An isoleucine on a β-strand of the target, a DUF1801 domain-containing protein from Actinomycetaceae, lay against two aromatic side chains of a 70-residue helical minibinder, with loops making up much of the surrounding site. All structures and changes in binding described here came from computation, not from experiment.

Target sequence: MTANFALPLDPQSFLCSIPDRQVREDCCELAQIMTRITGQNPVMWGPSIVGFGRLDRKENPHCMCDGLEVGFAPRSGKIFLYLRRYSHHYEDLIAQMGDVRKGRASIAFDSLSELDRDVLEDLITYAWEDCSISEE

Starting binder: SRARDRRQFLELLRRSRGRFRPWRDRLGAEDAAWFLREQIEGLEEVYPAAAQDPEIQELVREIRRELRAQ

Co-folded model of the target and the binder:
Amino acid sequence: MTANFALPLDPQSFLCSIPDRQVREDCCELAQIMTRITGQNPVMWGPSIVGFGRLDRKENPHCMCDGLEVGFAPRSGKIFLYLRRYSHHYEDLIAQMGDVRKGRASIAFDSLSELDRDVLEDLITYAWEDCSISEE
Amino acid sequence: SRARDRRQFLELLRRSRGRFRPWRDRLGAEDAAWFLREQIEGLEEVYPAAAQDPEIQELVREIRRELRAQ
């Protein structure tokens, strides 16, 4: 883990500390979804940034770009989902997802209940697999 | 030890500062600045005694000034 920066902060302690019940439940669910899709345990990249990245050096010899390949954070009354590549790369999925605000490589939304869950999981899957060159 | 924690804080802080440009290119300036502020706050939480060191405080202030200029 020579190139990765991860804080020795406990993701479960953070998730449990979120005061707004709806945001807490959505972030807990999002963490479970992303753990399942990525096969990685969440790590903290700040007091409120939950990240997922490949730690296996053998499978990812070029270092995983800053070590936060996908992730999320509750911020300013919204939940931000961070993507590996620019948002326009995933434009078709984002357009199907629901009413979200697009950032450069992120989307933001108020609640998971506003989103199509299958499209959300497809987006996370594509963003995660985008880092692994599985095309021939 | 306090000396080890101080070294670790400084090393990680400088590494985090060095990550700003890749994150700005990926996420945009606003999100990248917020990420770096979050990492600084995380370091202060993990190493609270080192965070009180005058040299470390001066470096953190310098970085925060640079972030406001973004």

The binder's second helix covered that isoleucine, target I49, with W34 and F35, and its D31 formed a salt bridge with target R75. Each variant was built on the best design so far, called the parent. Substitutions always refer to the binder.

Upon L27I/W34E, the complex was predicted to form far less readily. L27 had only grazed the target, but W34 had rested on target I49, A73 and R75. The variant could not be placed reliably, plausibly because a carboxylate is a poor cover for a largely nonpolar patch.

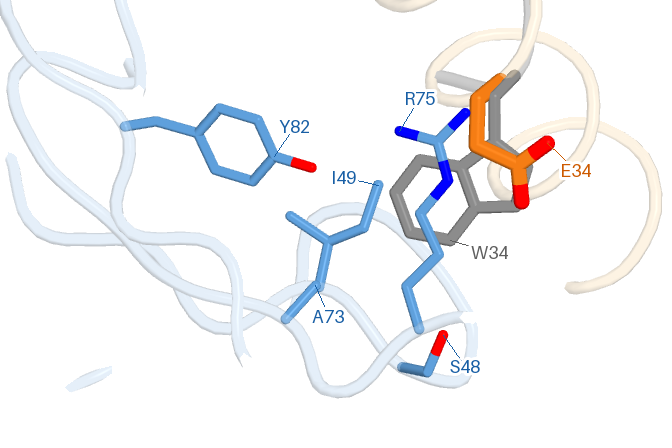
W34E laid onto the parent's pose near target I49, A73 and R75, with the old side chain gray, the new one orange and target residues blue. These views use one predicted model apiece and draw its polar contacts as dashes; the text follows the consensus of the predictions, so the two can differ.

Adding S16T/D25Y/Q39F was expected to make binding much weaker. The D25 backbone had hydrogen-bonded to target Y86 and R104, while S16 and Q39 had brushed target F5. The new rings may have crowded the interface, but no dependable pose emerged to show it.

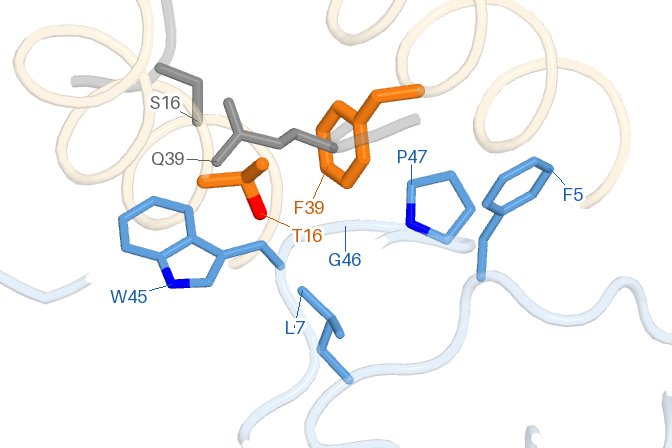
Q39F and S16T near target F5, L7 and W45.

L27F/G28D was computed to be strongly unfavorable for binding, and left the binder's position uncertain. Both original residues had lightly touched target R104. Glycine allows backbone angles that other residues resist, so replacing G28 may have strained the loop between the helices.

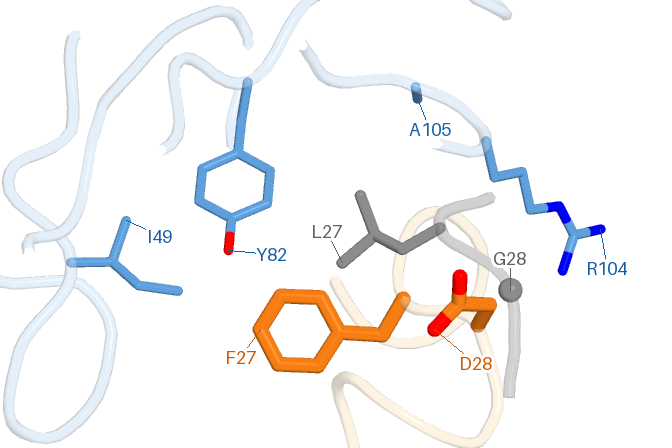
L27F and G28D near target Y82, R104 and A105.

If D25I/W34Y/L43F were made, binding would be expected to suffer severely. This variant altered D25 beside target Y86 and R104, W34 over target I49, and L43 against target L7. With no credible pose, the loss could not be traced to any one of them.

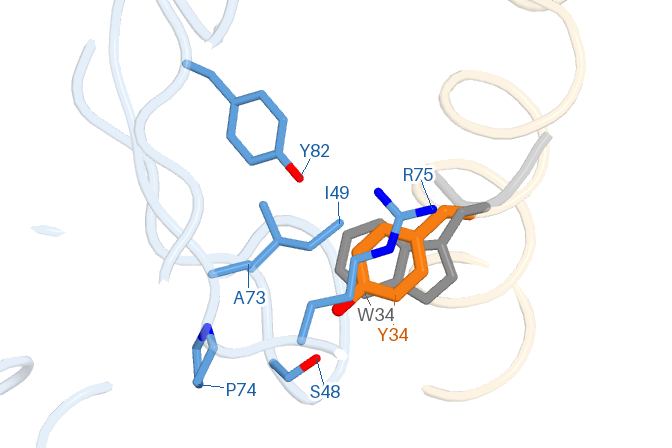
W34Y laid onto the parent's pose near target I49, A73 and R75.

The L27F/E38Q/E45R variant was predicted to engage the target more strongly than the parent did, and it became the new parent. In a shifted pose, F27 settled against target Y82 and A105, which leucine had hardly reached. Q38 kept a hydrogen bond to target S48 but lost the one to its backbone, and R45 left target L9. The ring's longer reach may have helped, though no substitution was tested alone. The result also cast suspicion on G28D in the earlier pair.

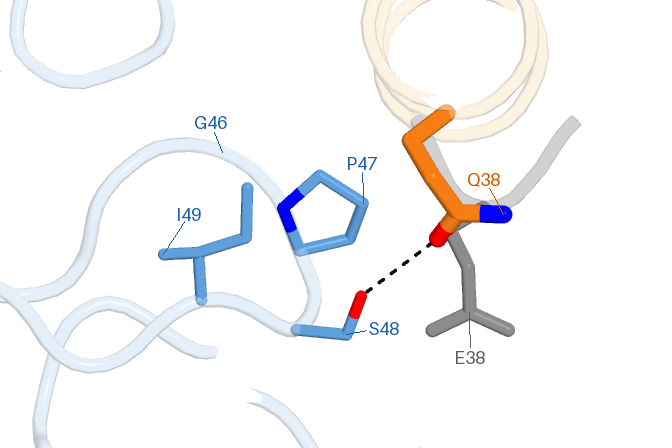
E38Q beside target P47, S48 and I49.

Upon D25P/E30A/F35E, the modelled complex formed far less readily, and no pose was trustworthy. F35 had lain against target I49, M64 and Y82, where burying a charge would probably be costly. Proline may also have distorted the binder backbone where it bonded to target Y86 and R104.

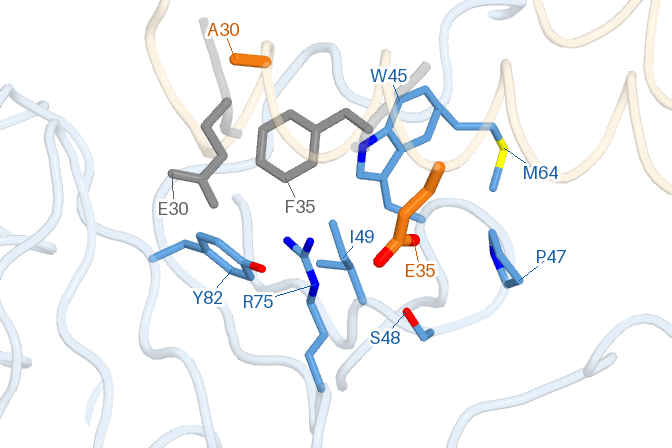
F35E and E30A with target I49, M64, R75 and Y82.

Adding R19F/L43W was predicted to weaken binding greatly. F19 touched target D66 but could not replace arginine's hydrogen bond to the target C65 backbone. Position 43 moved from target F5 to A3, N4 and L7. The added bulk may have driven the accompanying shift, in which binder D31 lost its hydrogen bond to target S106.

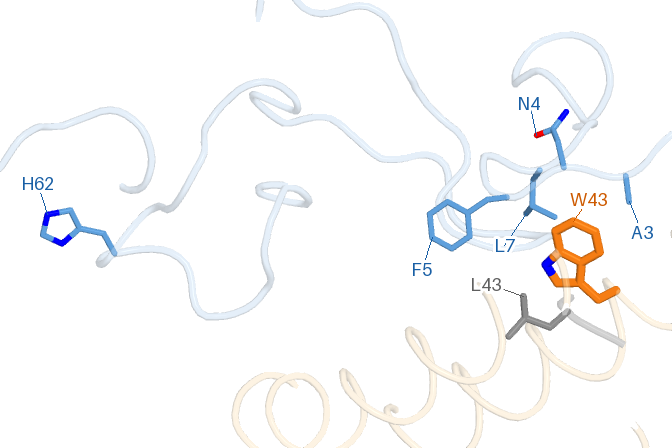
L43W among target A3, N4, F5 and L7.

L12I/F27M was computed to be unfavorable for binding. Position 12 exchanged target N60 and C63 for F5, while M27 lost the packing against target Y82 and only skimmed A105. A flat ring seemed to suit this surface better than a flexible chain.

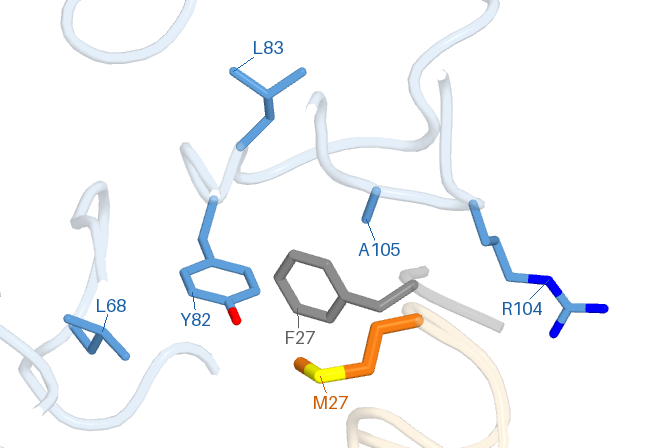
F27M near target Y82, R104 and A105.

If R19V/E30R/F35Y were made, predicted binding would be badly compromised. V19 gave up the hydrogen bond to target C65, and R30 brought a positive charge close to target R75, probably repelling it. Y35 held on to target I49 but lost M64 and Y82 as the binder moved.

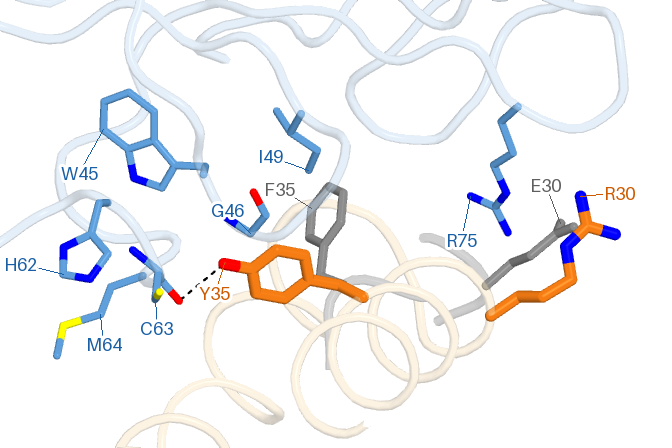
F35Y and E30R with target I49, M64 and R75.

In the model, the E30I/F35L variant engaged the target less strongly than the parent did. I30, like the glutamate before it, made only glancing contact with target R75. L35 retained target I49 and Y82 but not M64, suggesting that leucine filled the space less well.

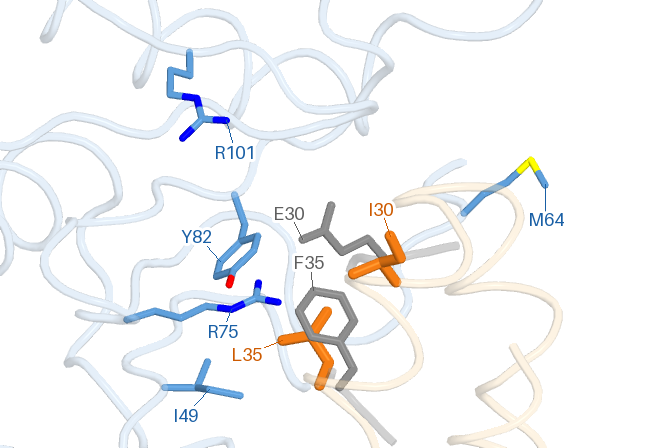
F35L and E30I with target I49, M64, R75 and Y82.

Upon D5V/Y47V, the complex was predicted to form less readily. Both valines lay against target F5, as binder Y47 had, so the local contacts did not explain the loss. Elsewhere, binder L12 and R19 let go of target C63 and C65.

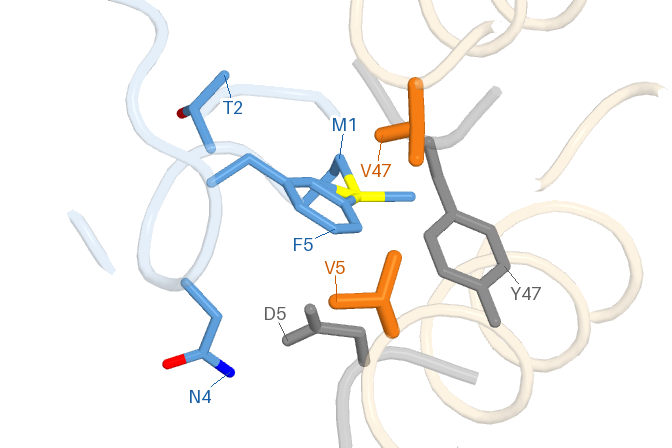
D5V and Y47V near target T2, N4 and F5.

Adding W34F/L36Q was expected to make binding tighter, and both substitutions were carried forward. F34 covered target I49, A73 and R75 as tryptophan had, and position 36 made no lasting target contact before or after. The binder shifted, bringing its S16 and R19 onto target F5, while R19 traded target C65 for a salt bridge with D66. The smaller ring may have allowed this reseating, although an indirect effect of Q36 remained possible.

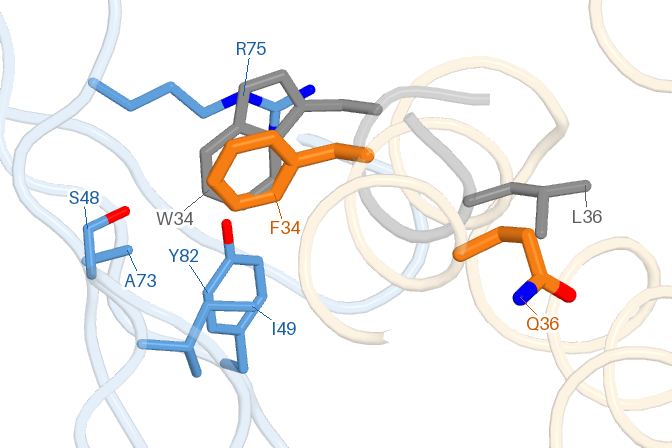
W34F and L36Q, shown with target I49, A73 and R75.

S16E/F35L/R45Y was computed to be highly unfavorable. E16 stayed on target F5, but L35 lost target W45 and Y45 lost target P47. Hydrogen bonds from binder R24 to target R104 and from binder Q39 to target F5 also disappeared. Leucine again appeared too small at position 35, though it never came alone.

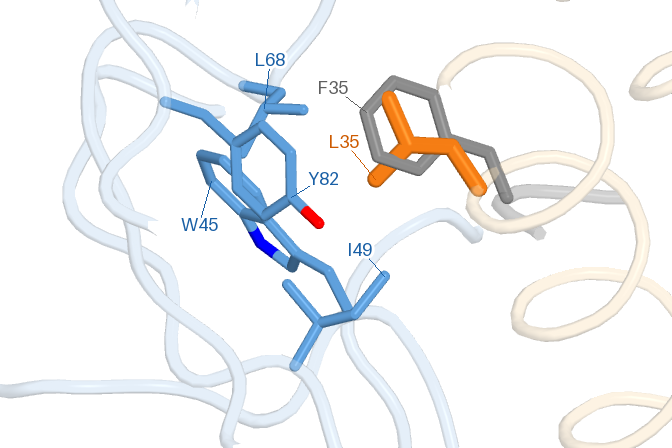
F35L among target W45, I49, L68 and Y82.

If R24K/E30D were made, binding would be expected to improve, and this variant became the parent. K24 and D30 kept their predecessors' backbone hydrogen bonds, to target R104 and R75 respectively. Both substitutions preserved charge on a shorter side chain, but the contacts offered no clear reason for the gain.

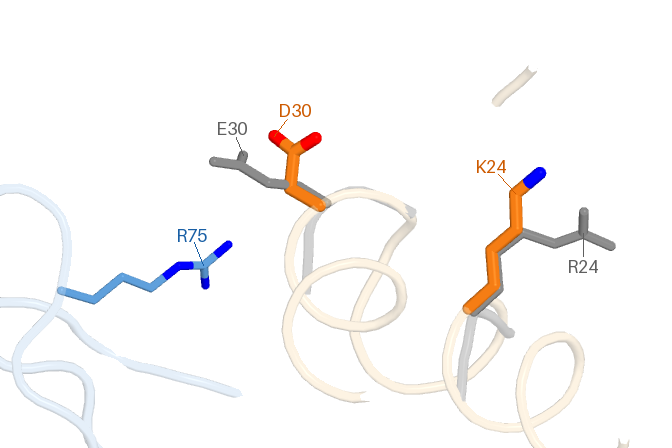
E30D and R24K, shown with target R75.

The L12A/Q39L variant was predicted to engage the target far less strongly than the parent did. A12 lost a faint contact with target F5. Q39 had hydrogen-bonded to the backbone of target F5 and W45, whereas L39 merely leaned on F5, and binder W23 and F35 came away from target W45. The amide had probably tied these target loops to the binder in a way that a hydrocarbon could not.

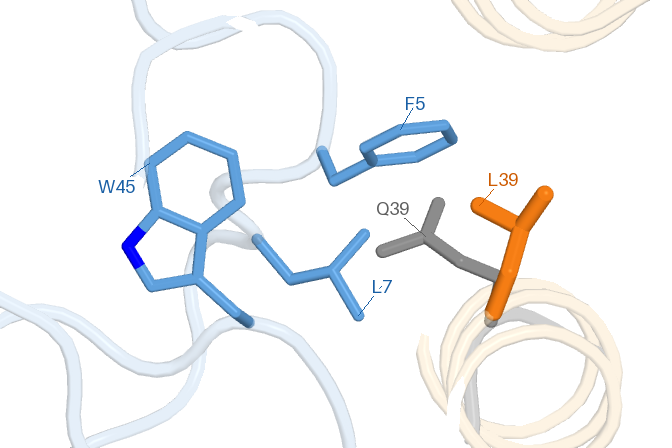
Q39L beside target F5, L7 and W45.

Upon R15A/E41Q, the modelled complex formed about as readily, so the parent was retained. A15 lost target A3 but still reached F5, and Q41 rested on target P47 as glutamate had. Neither original charge appeared essential, although new contacts from binder R26 to target L83 and R84 may have offset a loss.

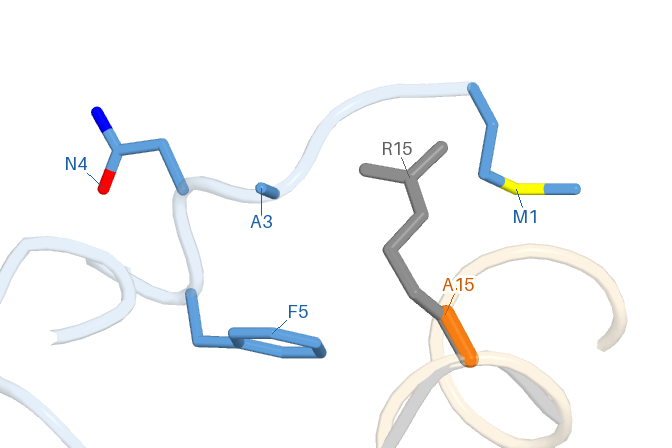
R15A near target A3, N4 and F5.

The best design carried R24K/L27F/E30D/W34F/L36Q/E38Q/E45R and was predicted to bind far better than the starting binder.

Final binder: SRARDRRQFLELLRRSRGRFRPWKDRFGADDAAFFQRQQIEGLERVYPAAAQDPEIQELVREIRRELRAQ

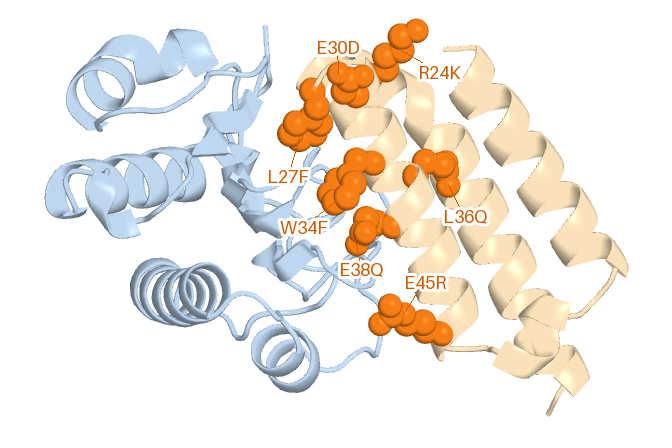
The final complex, with the target pale blue, the binder pale orange and side chains that differ from the start as orange spheres.

Against this target, the predictions favored phenylalanines at binder positions 34 and 35 over target I49, and another at 27 against target A105. Around these they favored precise polar partners: binder Q38 bonding to target S48 and I49, binder Q39 to the backbone of target F5 and W45, and salt bridges from binder R19 to target D66 and from binder D31 to target R75. The binder backbone at 24, 25 and 30 added hydrogen bonds, while its nonpolar W23, L43 and V46 covered the target's N-terminal loop.

Because substitutions came in groups, the warnings remain inferences. The predictions argued against acidic side chains at binder position 34 or 35, a smaller residue at 35, a positive charge at 30, nonpolar replacements at 19 or 39, large rings at 43, and the loss of D25 or G28.